Side-chain changes in a minibinder for a DUF2384 protein

The target was a DUF2384 domain-containing protein from Xanthomonadaceae.

Target sequence: MSSQFSENNPRLAGPALKAFSEIAQAWSLTTSEQLSILGLAAGGGDVCLDAVAMGERSTQAIQRISYVIGIYRALHTIFPNRLQANAWVRQVNSGALFKGETALAVMCSGGTDGLSSVRQYLEAGGMIDV

Starting binder sequence: MTKKELIKIYNILFGKTLEELKQEYLDAKKAYYEAKAKDLSSAKNQQQYEDARENYAIKTDFYALAKVFDEAINQ

This is the structural model for those sequences.
């Protein structure tokens, strides 16, 4: 029964959200942006981050946080200047992936695929053309 | 979440061993305390302190998360 594996997710959820909150602070993310990135902004009402920390929807949140951590790490490899690295997600980009939007916009609206695409773009040093 | 999924997510997250993440944490901690000890009335020193503080907080939480993943994977 998959509920046994779901119970393991509550042990990960708290530490994952803690790491995410540090990145969210570094990027100056609004609450709305945080919820959108974690897939919690869907219209049925507010899902409290505390409920995620207690295991509710924690699998999706942990998966999305994994891409966010990867993006953060890649940015700080590419940009040794901390403020430049942290500002990048709000910069308007004209490349094919971003189409004149910010990486943050792709991360908020693109779901797991958007997060993965931003991470892959950065890990290739911005050299992924296809 | 299955053991296979945990390993996949861990590799996505970090791409590094737990020992490498521990070292990143220790390096960040050292840099933080060195920067904190300087004269912070200097704009350069204040910026170095702010950079080190953020990195230390982040690396602390990354290492803590990595340890929980490692425990979950190896149980």
């Amino acid at each position: 029964m998959s509920s046994q594996f779901s119970e393991n997710n509550p042990r990960l959820a708290g530490p994952a959200l803690k790491a995410f909150s540090e990145i969210a602070q570094a990027w100056s993310l609004t609450t709305s942006e945080q919820l959108s990135i974690l897939g919690l902004a869907a219209g049925g009402g507010d899902v409290c981050l505390d409920a995620v920390a207690m295991g509710e929807r924690s699998t999706q949140a942990i998966q999305r946080i994994s891409y966010v951590i990867g993006i953060y790490r890649a940015l700080h490899t590419i940009f040794p200047n901390r403020l430049q690295a942290n500002a990048w997600v709000r910069q308007v980009n004209s490349g094919a992936l971003f189409k004149g939007e910010t990486a943050l916009a792709v991360m908020c609206s693109g779901g797991t695929d958007g997060l993965s695409s931003v991470r892959q773009y950065l890990e290739a040093g911005g050299m992924i053309d296809v | 979440m299955t053991k296979k999924e945990l390993i996949k997510i861990y590799n996505i997250l970090f791409g590094k061993t737990l020992e490498e993440l521990k070292q990143e944490y220790l390096d960040a901690k050292k840099a933080y305390y060195e920067a904190k000890a300087k004269d912070l009335s200097s704009a350069k020193n204040q910026q170095q302190y702010e950079d080190a503080r953020e990195n230390y907080a982040i690396k602390t939480d990354f290492y803590a998360l990595a340890k929980v993943f490692d425990e979950a994977i190896n149980q």

Every structure and binding outcome here is a prediction, with no measured affinity behind it.

We begin in the binder's third helix, with L65->Y. The modelled interaction was essentially unchanged. Leucine had rested against target P15 and A16, and tyrosine kept both while reaching target L12 and I69. Meanwhile, binder I12 lost touch with target S66, so gains and losses may have cancelled. The starting design remained the current lead.

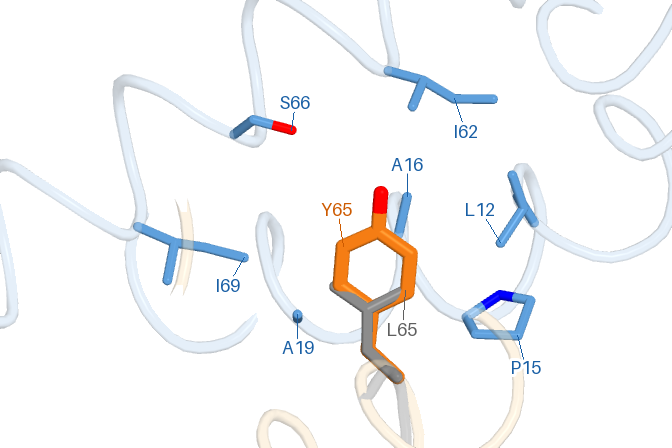
L65->Y near target L12, P15, A16 and I69, with the old side chain gray, the new one orange and target residues blue. Here and below, any dashes link polar atoms that lie close in one sampled model; the text counts only contacts that most of the models share.

Next came T2->Y, in the binder's opening loop, and the predicted effect was strongly negative. Threonine had only grazed target F5, yet with tyrosine the binder could not be placed reliably. So faint a contact does not explain the loss.

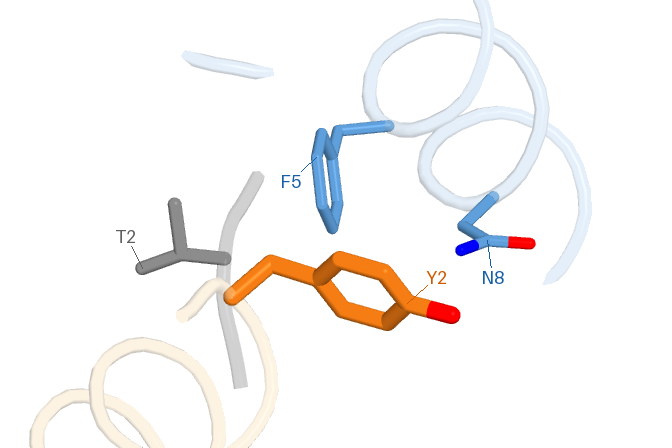
T2->Y laid onto the earlier pose, beside target F5 and N8.

With E54->N, in the third helix, the modelled interaction got weaker. Glutamate had formed a salt bridge with target R82 and hydrogen bonds with target Y72 and N86. Asparagine made no lasting contact, probably because it lacks both the reach and the charge. Binder N55 came to lean on R82, but that did not make up the difference.

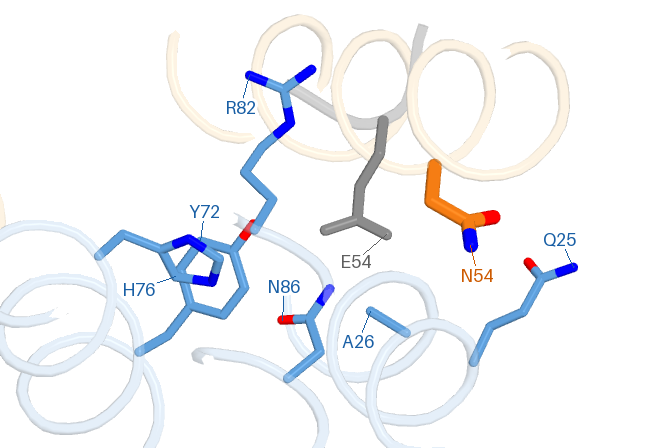
E54->N with target Y72, R82 and N86.

One turn along, I58->N made the modelled interaction much weaker. Isoleucine had nestled against target E22, I23 and Y72, whereas the asparagine design had no dependable pose. A polar amide is presumably a poor partner for the nonpolar surfaces there.

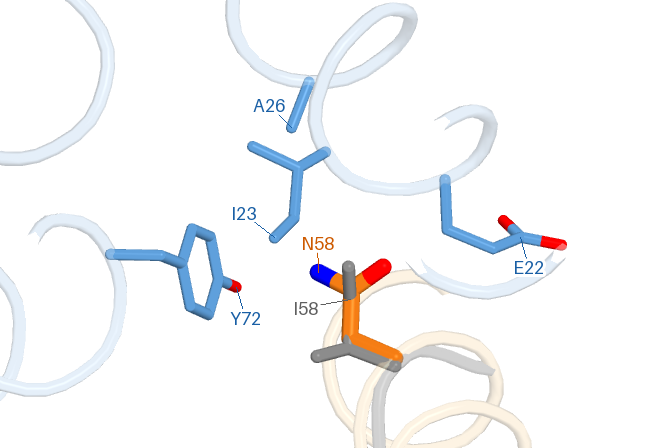
I58->N overlaid on the earlier pose, with target E22, I23 and Y72.

On the same helix, D61->R had a large negative predicted effect. Aspartate had touched target K18 and A19, forming a salt bridge with the lysine while lying near the like-charged target E22. Arginine left the binding arrangement uncertain. It may have been too bulky, or repelled by K18.

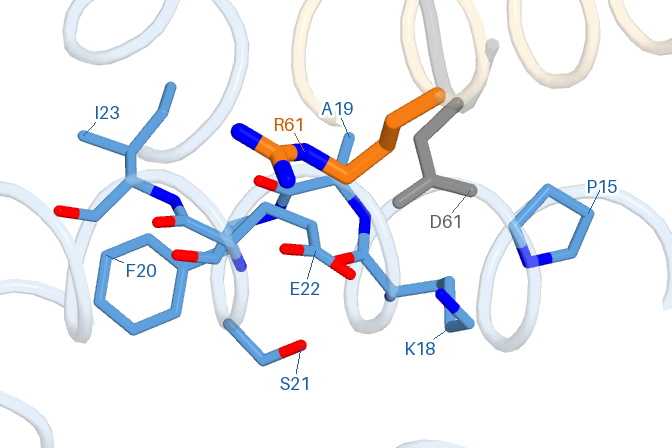
D61->R on the earlier pose, among target K18, A19 and E22.

Back in the opening loop, the change was T2->L, and the modelled interaction became far weaker. Threonine's light touch on target F5 gave way to a complex with no trustworthy geometry. Leucine and tyrosine are both larger and more hydrophobic than threonine, but the contacts leave the cause open.

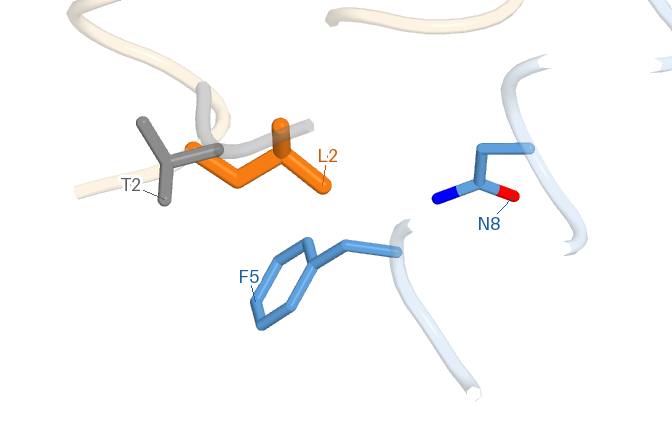
T2->L superimposed on the earlier pose, near target F5 and N8.

What about I58->Y, in the third helix? The predicted effect was sharply negative, and no convincing pose replaced isoleucine's fit against target E22, I23 and Y72. Taken with the asparagine design, this suggests that the site needs a side chain both nonpolar and moderate in size.

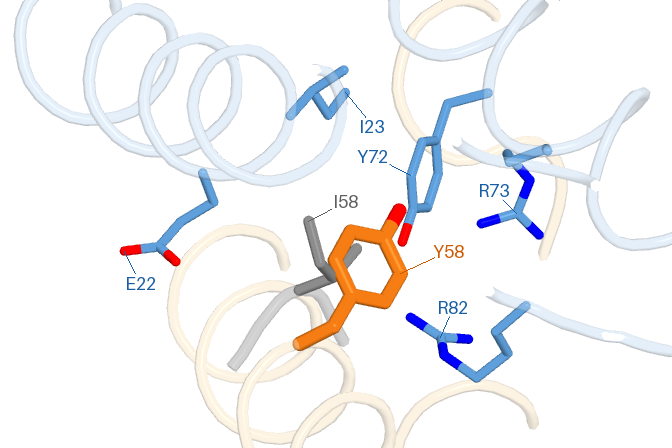
I58->Y among target E22, I23, Y72 and R73.

In the binder's second helix, E24->K weakened the modelled interaction greatly. Glutamate had made a salt bridge with target R73, and the lysine design could not be positioned with confidence. Reversing the charge would be expected to turn that attraction into repulsion.

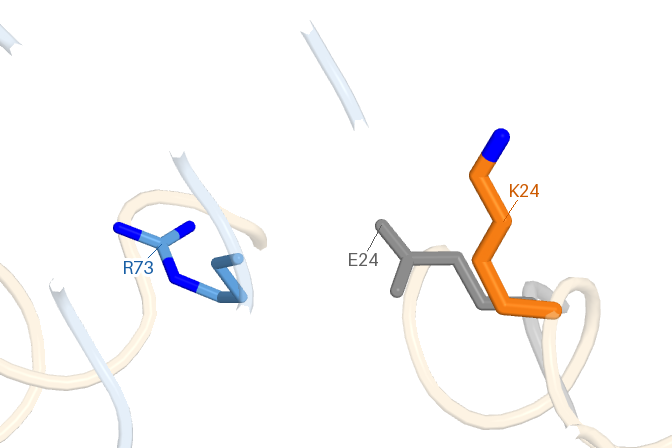
E24->K beside target R73.

The predicted effect of D51->T, in the third helix, was also strongly negative. Aspartate had lain against target R82 and paired with its charge. With threonine, no clear pose emerged. Binder E54 was still present, so R82 seems to favor having both acidic partners.

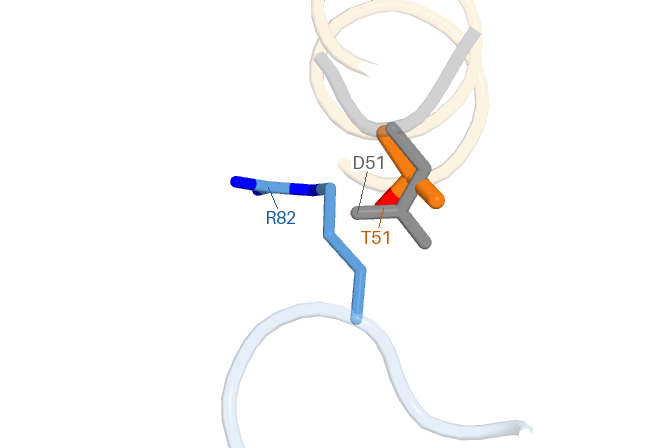
D51->T laid onto the earlier pose, next to target R82.

Returning to the second helix, E24->W left the modelled interaction much weaker and the binder's placement in doubt. Tryptophan can stack against arginine, but it cannot reproduce the salt bridge to target R73. Both replacements here removed the negative charge, which was probably what mattered.

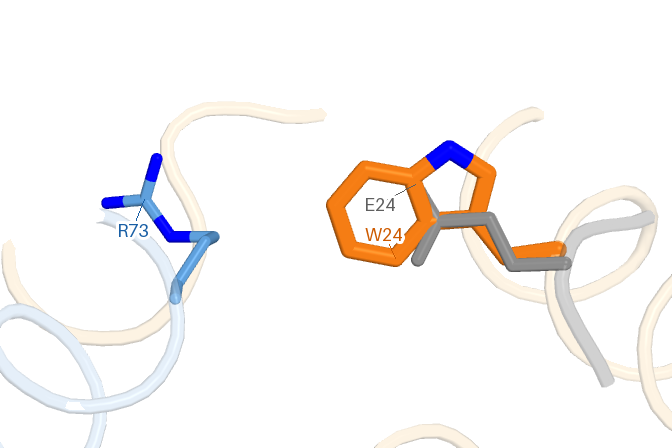
E24->W beside target R73.

The change F62->Y added just a hydroxyl group in the third helix, and its predicted effect was heavily negative. Phenylalanine had sat among target A19, I23, I69, Y72 and R73, while tyrosine yielded no reliable complex. This largely nonpolar pocket may offer a hydroxyl neither room nor a hydrogen-bond partner.

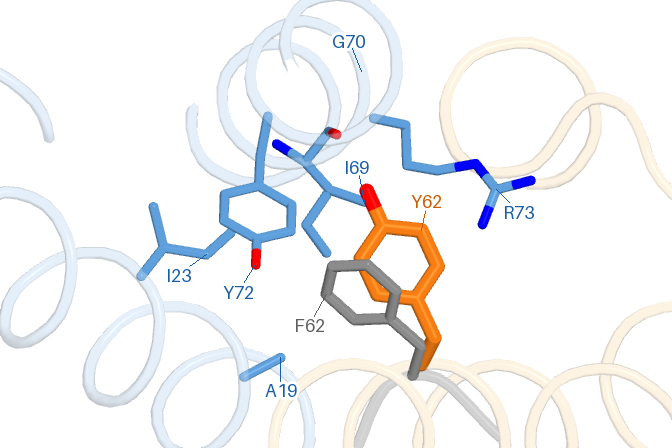
F62->Y on the earlier pose, surrounded by target A19, I23, I69, Y72 and R73.

In the first helix, F14->E made the modelled interaction far weaker. Phenylalanine had only brushed target I69 and R73, yet the glutamate design had no well-defined pose. Those contacts explain little, though the ring may also have supported the binder's own fold. The starting design was still the current lead.

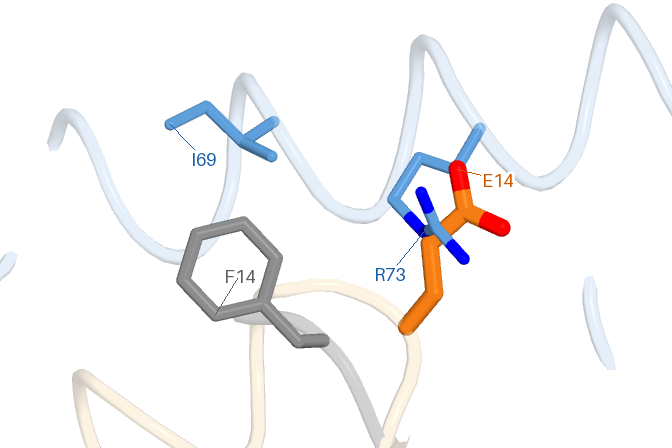
F14->E overlaid on the earlier pose, with target I69 and R73.

Nearby in that helix came I12->N, and the modelled interaction got stronger. Isoleucine had pressed against target S66, Y67 and R119, with a backbone hydrogen bond to R119. Asparagine instead made hydrogen bonds to S66 and R119, suggesting that this polar patch suits an amide better than a hydrocarbon. This design became the current lead.

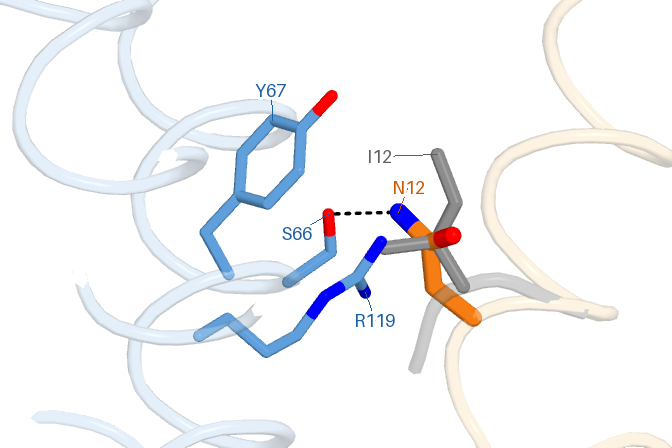
I12->N with target S66, Y67 and R119.

Added to that lead, L6->H in the first helix had a negative predicted effect. Leucine had scarcely reached target N8 and L12. Histidine settled against L12, while binder D61 lost a contact with target E22. These shifts give no clear reason for the decline, and the change was not kept.

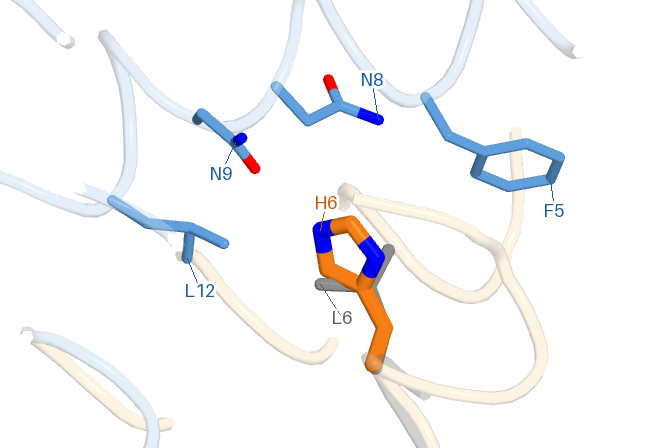
L6->H near target F5, N8, N9 and L12.

With D61->A, in the third helix, the modelled interaction became much stronger. Alanine stayed against target K18 and A19, giving up the salt bridge to K18 but also the close approach to the negatively charged target E22. Relief of that repulsion plausibly outweighed the lost bridge. Arginine had removed the acid too and fared badly, so being small and neutral probably mattered. The current lead now carried I12->N and D61->A.

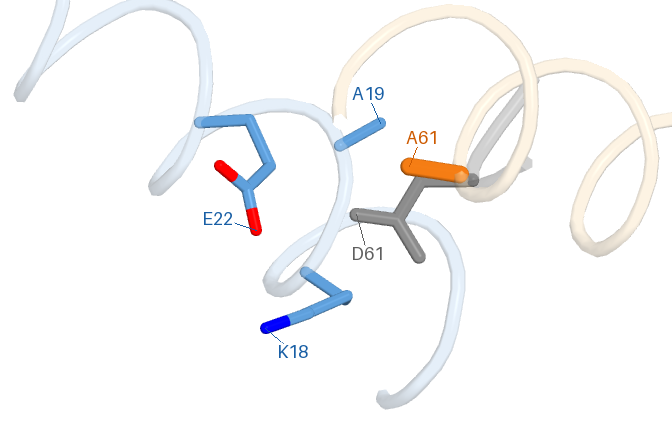
D61->A with target K18, A19 and E22.

Then came L13->M, in the first helix, and the predicted effect was positive. Methionine lay against target S66 and I69, just as leucine had. Next door, binder N12 gained hydrogen bonding to S66 and contact with target Y67, while binder V68 lost contact with target R11. The more flexible methionine may have let its neighbor settle better. This change was kept.

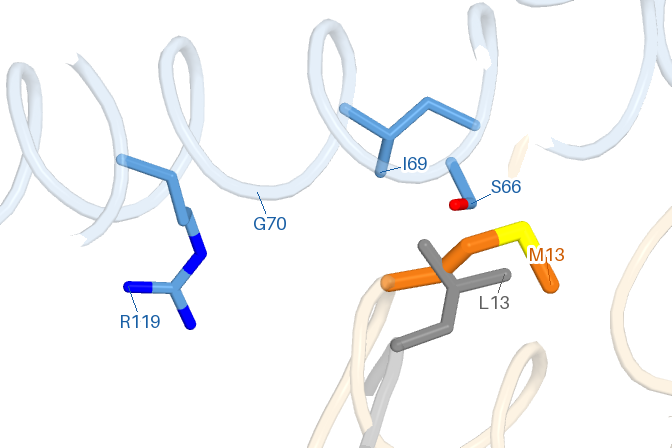
L13->M near target S66, I69, G70 and R119.

The best design overall therefore combined I12->N, L13->M and D61->A. Its modelled interaction was far stronger than that of the starting design, and its interface was predicted with confidence.

Final binder sequence: MTKKELIKIYNNMFGKTLEELKQEYLDAKKAYYEAKAKDLSSAKNQQQYEDARENYAIKTAFYALAKVFDEAINQ

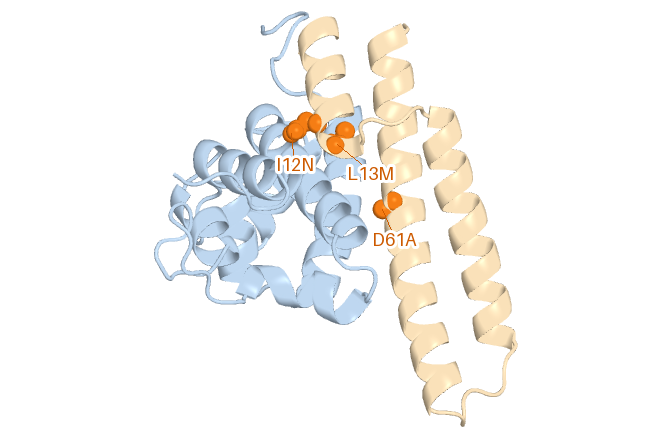
The whole final complex, with the target pale blue, the binder pale orange and side chains that differ from the start as orange spheres.

So what does this target want from a binder? The predictions favored a nonpolar face on the binder's third helix, with a medium-sized I58 against target I23 and Y72, and F62 in the pocket between target A19 and I69. Binder L65, V68 and F69 extended that face toward target L12, P15 and A16, and position 65 tolerated tyrosine. They also favored acids opposite the target's arginines: binder E24 for R73, and binder D51 and E54 for R82.

Around that core, the preferred binder residues were a hydrogen-bonding asparagine at 12, a flexible methionine at 13, the original phenylalanine at 14, and a small, neutral alanine at 61, where target K18 and E22 lie close together. The predictions argued against removing the acids at 24, 51 or 54, putting a polar or bulky side chain at 58, adding a hydroxyl at 62, or placing charge at 61. For less clear reasons, they also disfavored glutamate at 14, histidine at 6 and larger residues at 2.